A phenylalanine on a β-strand, lying between a helix bearing an arginine and a mostly hydrophobic C-terminal helix, was the landmark of this site. The target was a glycosyltransferase 2-like domain-containing protein from Hoylesella oralis, possibly just one domain of it, and the binder was a 94-residue minibinder. All the structures and binding effects described here were predicted, and none was measured.

Target sequence: MENELGTKVSVIIPVYNSEDTIGQCIESVATQTFGDIEIIVVDDGSNDRSSAVCDKMSEGDKRIIVVHQPNLGRSKARENGVKMARGEWITFVDSDDTLPPIYVRISKLIARIGR

Starting binder: MKISRKEAEKILEAIVKEIYEEESKKDEEKAKEYVEVLRSPEFKEEIVEIILDIVNNGKFSILIMPPTNNSAVIEANALAQKRLIKLWREVAAQ

The predicted pose of the binder on its target:
Amino acid sequence: MENELGTKVSVIIPVYNSEDTIGQCIESVATQTFGDIEIIVVDDGSNDRSSAVCDKMSEGDKRIIVVHQPNLGRSKARENGVKMARGEWITFVDSDDTLPPIYVRISKLIARIGR
Amino acid sequence: MKISRKEAEKILEAIVKEIYEEESKKDEEKAKEYVEVLRSPEFKEEIVEIILDIVNNGKFSILIMPPTNNSAVIEANALAQKRLIKLWREVAAQ
Repeated sequence: MENELGTKVSVIIPVYNSEDTIGQCIESVATQTFGDIEIIVVDDGSNDRSSAVCDKMSEGDKRIIVVHQPNLGRSKARENGVKMARGEWITFVDSDDTLPPIYVRISKLIARIGR
Repeated sequence: MKISRKEAEKILEAIVKEIYEEESKKDEEKAKEYVEVLRSPEFKEEIVEIILDIVNNGKFSILIMPPTNNSAVIEANALAQKRLIKLWREVAAQ
């Protein structure tokens, strides 16, 4: 099995006032065992330290792209993340969750079944 | 071509073995932990249902999908993911 056309996965993380959890969330995505990913963090107008945490983490990993927008709601933040996504595949992660280490890998293997 | 639940379970087991092969090269103890969760009844049942939908009903995976603006699909992805995260944590905590 080799990488197919569109092997990159875009992980979209809508963020609003999640200063205590967003760092762990992004870290869980950045350390996925499947590493051919882009991490699109959509800061939905946070007014706590969320924005600063996101920006700092993007300095440490080129795959992390932070977008700041006015507070428009979680659904709009996800939609705007999708518009920026360049991956063949997308998935969403809420800012208060952490992904299991093999989540992206098993998801790609399952998606392969439908091709 | 439709498959049975038993056939879907065989597909999942093949995926689990592939994951173990790859991950054990890096860290065998973590690979064992991942496989233990993947083979747990509740986690296995969730993934088998997703496989059955893909093969038998022509649906795409809701864990990872082609880019879409369909809000119902986006919300379904979020719900399915939260369920798997919860199951992962519950099994891994035991």

That phenylalanine was the target's F92. In the starting model, a long binder loop ran along its strand, and binder helix 4 lay over F92 and reached the target's R78 and P100. The other binder helices covered the target's C-terminal helix, including I106, L109, I110 and I113. Each round mutated the working design, meaning the best binder up to that point, and was compared with it.

Round 1 introduced I62V/I85L, which was predicted to make the binder more potent at binding the target. Position 62, in the long loop, had no stable contact with either side chain. On helix 4, I85 had rested against the target's D97, L99 and P100, while L85 kept the latter two and exchanged D97 for Y103. The binder's W88 also gained the target's Y103 and I106. Leucine branches farther from the backbone than isoleucine and may have fitted this hydrophobic patch better, although neither mutation was tested alone. Both were carried into the working design.

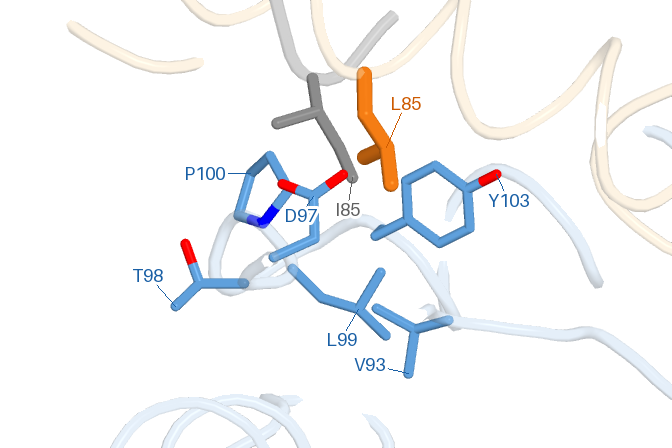
I85L among the target's D97, L99, P100 and Y103, with the old side chain in gray, the new one in orange and target residues in blue. In every panel, a dashed line is a polar contact in that particular model; only those that persist from model to model count as bonds in the text.

With E23D/L38I in round 2, the binder was expected to grip the target worse. E23, on helix 1, had hydrogen-bonded to the target's T33, leaned on I102 and formed a salt bridge with R105. Aspartate has the same charge but is one methylene shorter, and it only grazed T33 and I102. On helix 2, L38 had touched the target's I102 and I106, but I38 reached only I106. Either loss could have mattered, and the pair was dropped.

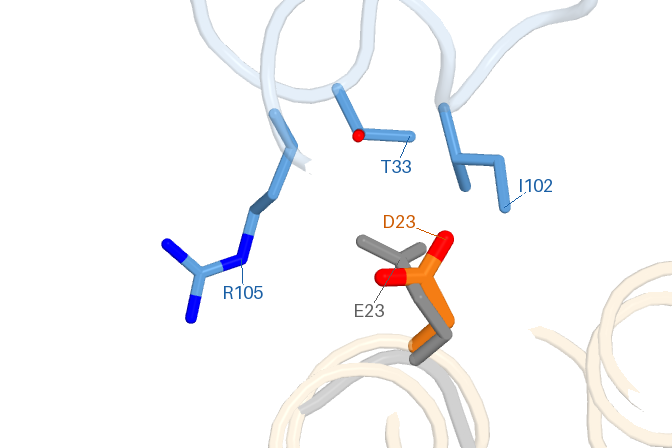
E23D beside the target's T33, I102 and R105.

Round 3 tried E22A/E75Q, and the prediction was that it bound about as well as the working design. E22, on helix 1, had by then been only brushing the target's R105, and alanine sat against that residue. On helix 4, E75 had a salt bridge with the target's R78 and a hydrogen bond to S75, whereas Q75 hydrogen-bonded to both. Those neutral bonds may have stood in for the charge pair. Neither mutation was kept.

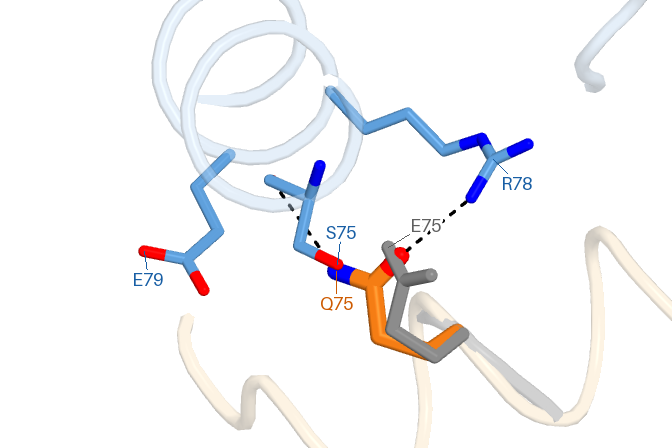
E75Q near the target's S75, R78 and E79.

In round 4, K26N/M65Y left the binder far less potent in the modelling and was discarded. Replacing K26 on helix 1 removed a positive charge near the target's R105, which looked harmless. In the long loop, M65 had made a backbone-to-backbone hydrogen bond with the target's I90 and nestled against I90 and F92. Y65 lost all of that and lay against E88 and W89 instead, while the binder's L63 lost its backbone bond to the target's T91. The rigid ring probably could not fit where flexible methionine had, disturbing the loop's pairing with the strand, though it was never tested without K26N.

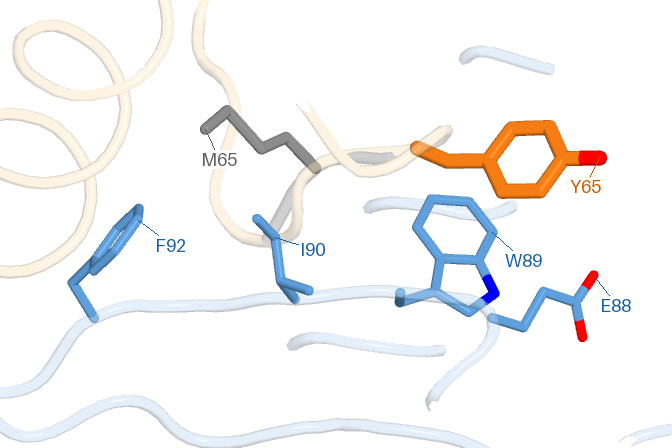
M65Y with the target's E88, W89, I90 and F92.

With W88Y alone in round 5, the computed grip was worse. W88, on helix 4, had spread across the target's P100, I102, Y103 and I106, but tyrosine retained only P100. The patch seemed to need the broad indole surface, which a smaller ring with a polar tip could not supply. Tryptophan stayed.

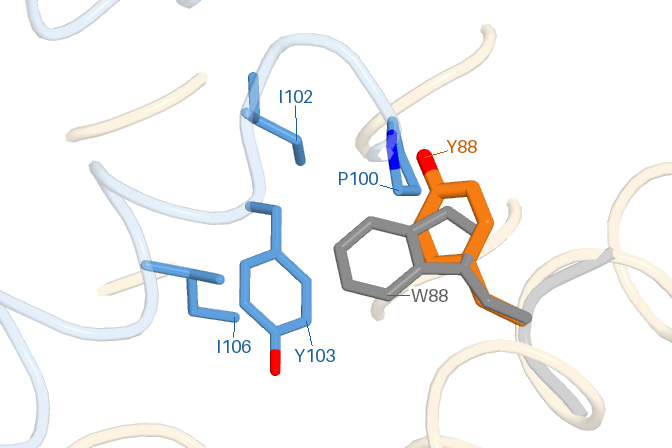
W88Y facing the target's P100, I102, Y103 and I106.

Compared with the working design, round 6's I64V was predicted to bind worse. I64, in the long loop, had fitted among the target's V9, W89 and S107. Valine kept W89 and S107 and picked up T91, but no longer reached V9. Removing a single carbon plausibly left this hydrophobic recess underfilled, and isoleucine was retained.

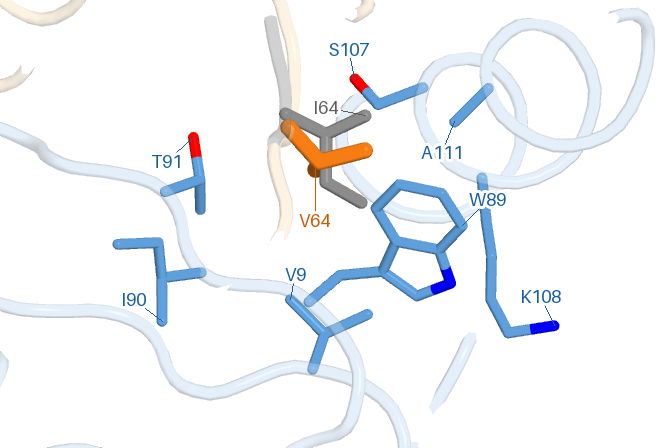
I64V among the target's V9, W89, T91 and S107.

N77H, in round 7, made the binder more potent according to the prediction. Both asparagine and histidine at this helix 4 position lay against the target's F92, but a flat imidazole may have been the better partner for a phenyl ring. Nearby, the binder's Q81 side chain and L63 backbone gained hydrogen bonds to the target's Y103, suggesting that the surrounding region had settled more snugly. The binder's K82 gave up its salt bridge to the target's D97. N77H joined the working design.

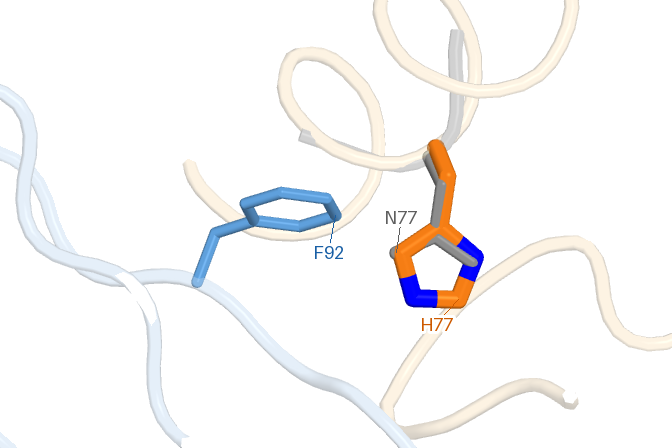
N77H next to the target's F92.

With K59R in round 8, the modelled grip was about the same. Neither lysine nor arginine at this loop position had a lasting contact with the target, and the swap preserved the positive charge, so there was little for it to alter. It was not adopted.

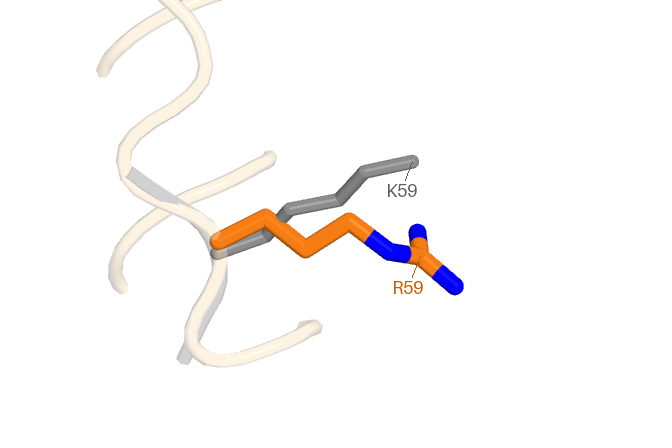
K59R, with no target residue close enough to be drawn.

Round 9 combined K59R/W88Y, which was expected to bind worse than the working design. R59 again stayed clear of the target, and Y88 again held only the target's P100, giving up I102, Y103 and I106. The binder's I19 also lost the target's I102. The earlier single mutations pointed to the tyrosine as the cause, and the pair was set aside.

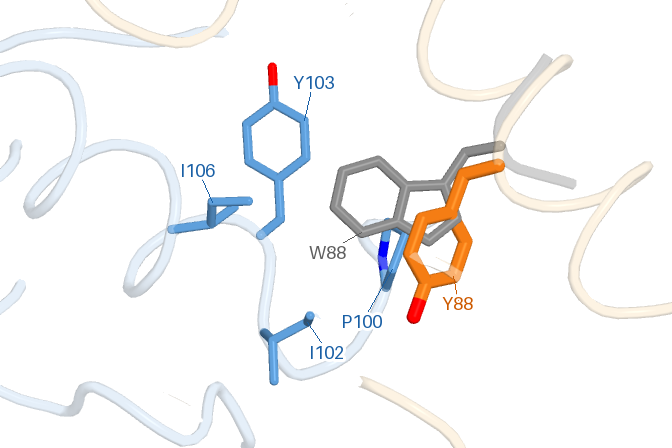
W88Y alongside the target's P100, I102, Y103 and I106.

V37I/W88Y, in round 10, lowered the predicted potency and was not kept. Position 37, on helix 2, made no consistent target contact as valine or isoleucine. Y88 showed the same shrunken footprint on the target's P100, and the slightly larger side chain at 37 did not make up for it.

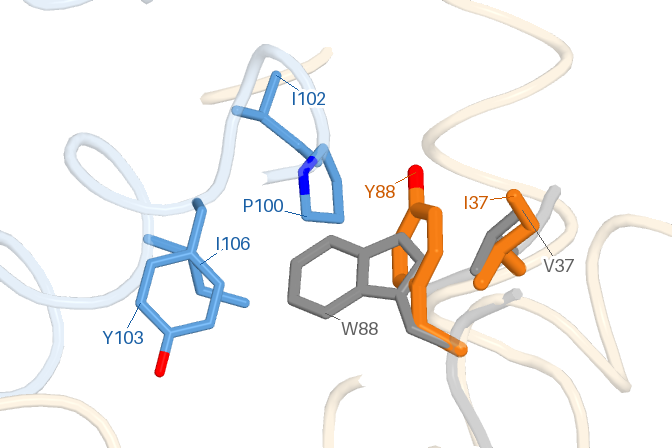
W88Y and V37I, with the target's P100, I102, Y103 and I106.

With D27N in round 11, the binder was computed to hold the target about as well as before. This residue sat in the loop after helix 1 and had no persistent target contact in either form. Its negative charge apparently mattered little to the interface, and the working design was unchanged.

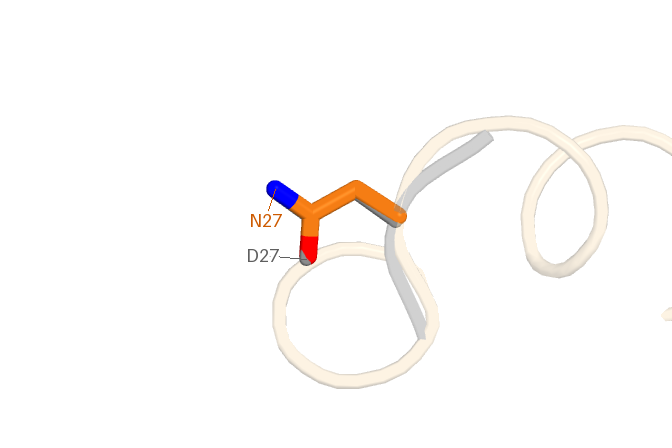
D27N, with no target residue near enough to appear.

Against the working design, round 12's K59R/H77G was predicted to bind far worse. R59 remained out of contact, while glycine removed the ring that had rested on the target's F92. The binder's Q81 also stopped packing against F92, and L63 lost its backbone bond to the target's Y103 and its contact with S107. Since K59R alone had been neutral, H77G was the likely cause. Besides leaving a gap, glycine is a poor helix former and may have loosened helix 4. The pair was rejected.

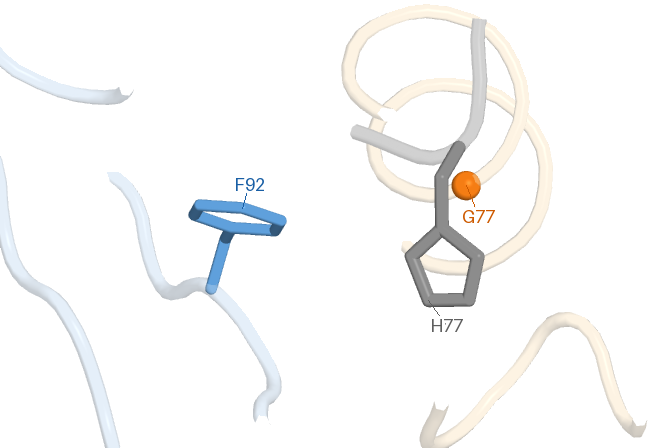
H77G beside the target's F92.

L63F, in round 13, left the binder about equally potent in the prediction. In the long loop, L63 had touched the target's Y103 and S107, with backbone bonds to T91 and Y103. F63 kept the T91 bond and the Y103 packing and reached I106 and I110, but lost the Y103 bond and S107. Meanwhile the binder's I15 lost the target's I110, and I19 and L38 lost I102. The larger ring seemed to redistribute contacts with no net benefit, so leucine stayed.

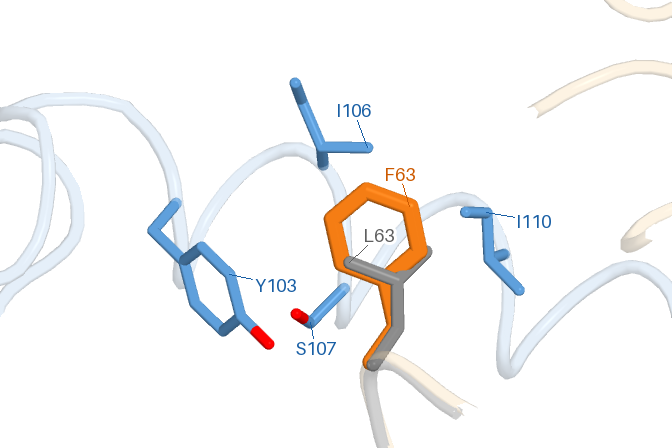
L63F among the target's Y103, I106, S107 and I110.

With K44R/K59R in round 14, the expected grip was essentially unchanged. Neither position 44 on helix 3 nor position 59 in the loop engaged the target before or after, and both remained positively charged. Neither mutation was carried forward.

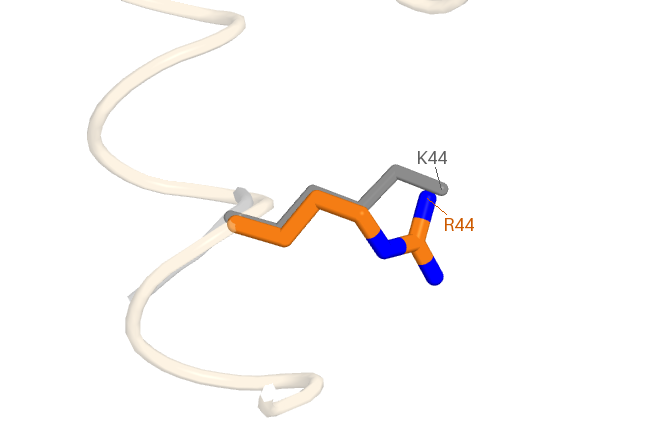
K44R, with no target residue close enough to be shown.

Round 15 tested I11A/E75D, which bound worse than the working design in the modelling. On helix 1, I11 had covered the target's I113, which alanine scarcely reached, although the binder's I15 picked up that contact. D75 preserved glutamate's hydrogen bond to the target's S75 and its salt bridge with R78. The lost hydrophobic bulk at 11 was therefore the more plausible explanation, but the mutations were not separated. Both were dropped.

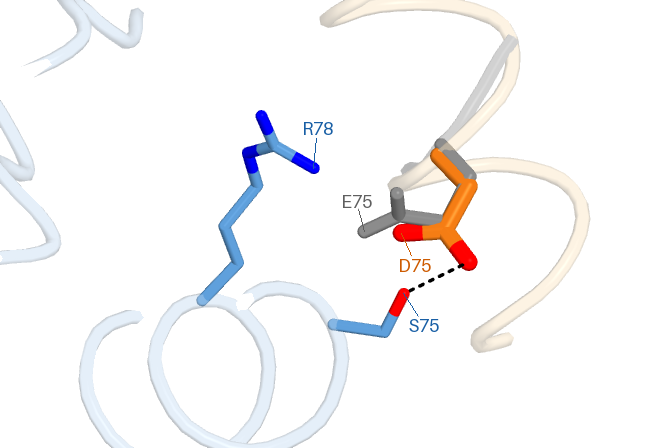
E75D near the target's S75 and R78.

K59R/L79F, in round 16, gave about the same predicted potency. Position 79 lay on helix 4 but formed no stable target contact as leucine or phenylalanine, and R59 made none either. The added ring apparently had no target surface to cover, and the working design stood.

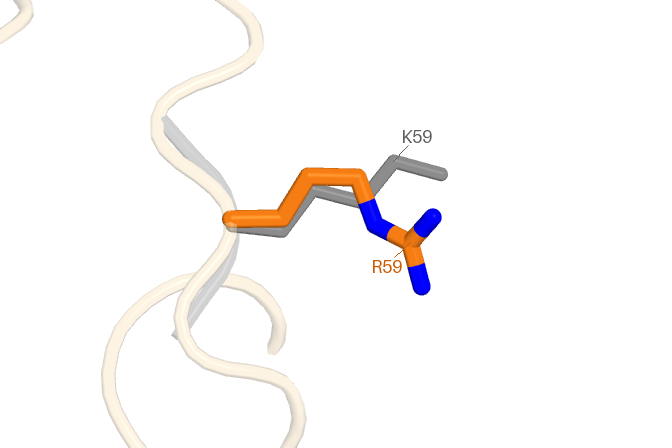
K59R, with no target residue within drawing range.

The best design overall was the one from round 7, carrying I62V/N77H/I85L. It was predicted to bind better than the starting binder, and its interface was modelled with confidence.

Final binder: MKISRKEAEKILEAIVKEIYEEESKKDEEKAKEYVEVLRSPEFKEEIVEIILDIVNNGKFSVLIMPPTNNSAVIEAHALAQKRLLKLWREVAAQ

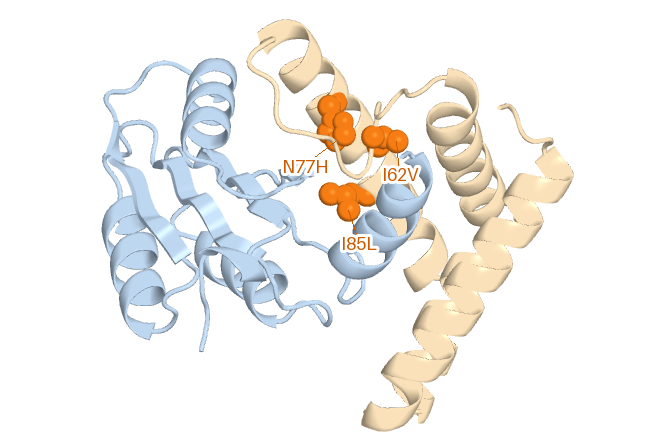
The whole final complex, with the target in pale blue, the binder in pale orange and the side chains that differ from the start as orange spheres.

Taken together, the predictions favored a binder that covered the target's F92 and the hydrophobic patch from L99 to I106 with well-fitted side chains. On binder helix 4, that meant histidine at 77 against F92, Q81 hydrogen-bonding to the target's T91 and Y103, and tryptophan at 88, probably helped by leucine at 85. In the long loop, they favored isoleucine at 64 to reach the target's V9, leucine or phenylalanine at 63, and, less certainly, methionine at 65 with its backbone paired to the target's I90.

Paired mutations also suggested keeping the binder's I11, E23 and L38, and a polar side chain at 75 for the target's S75 and R78. The predictions argued against glycine at 77, tyrosine at 88, valine at 64 and probably tyrosine at 65. Mutations at the noncontacting binder positions 27, 44, 59 and 79 offered no predicted gain.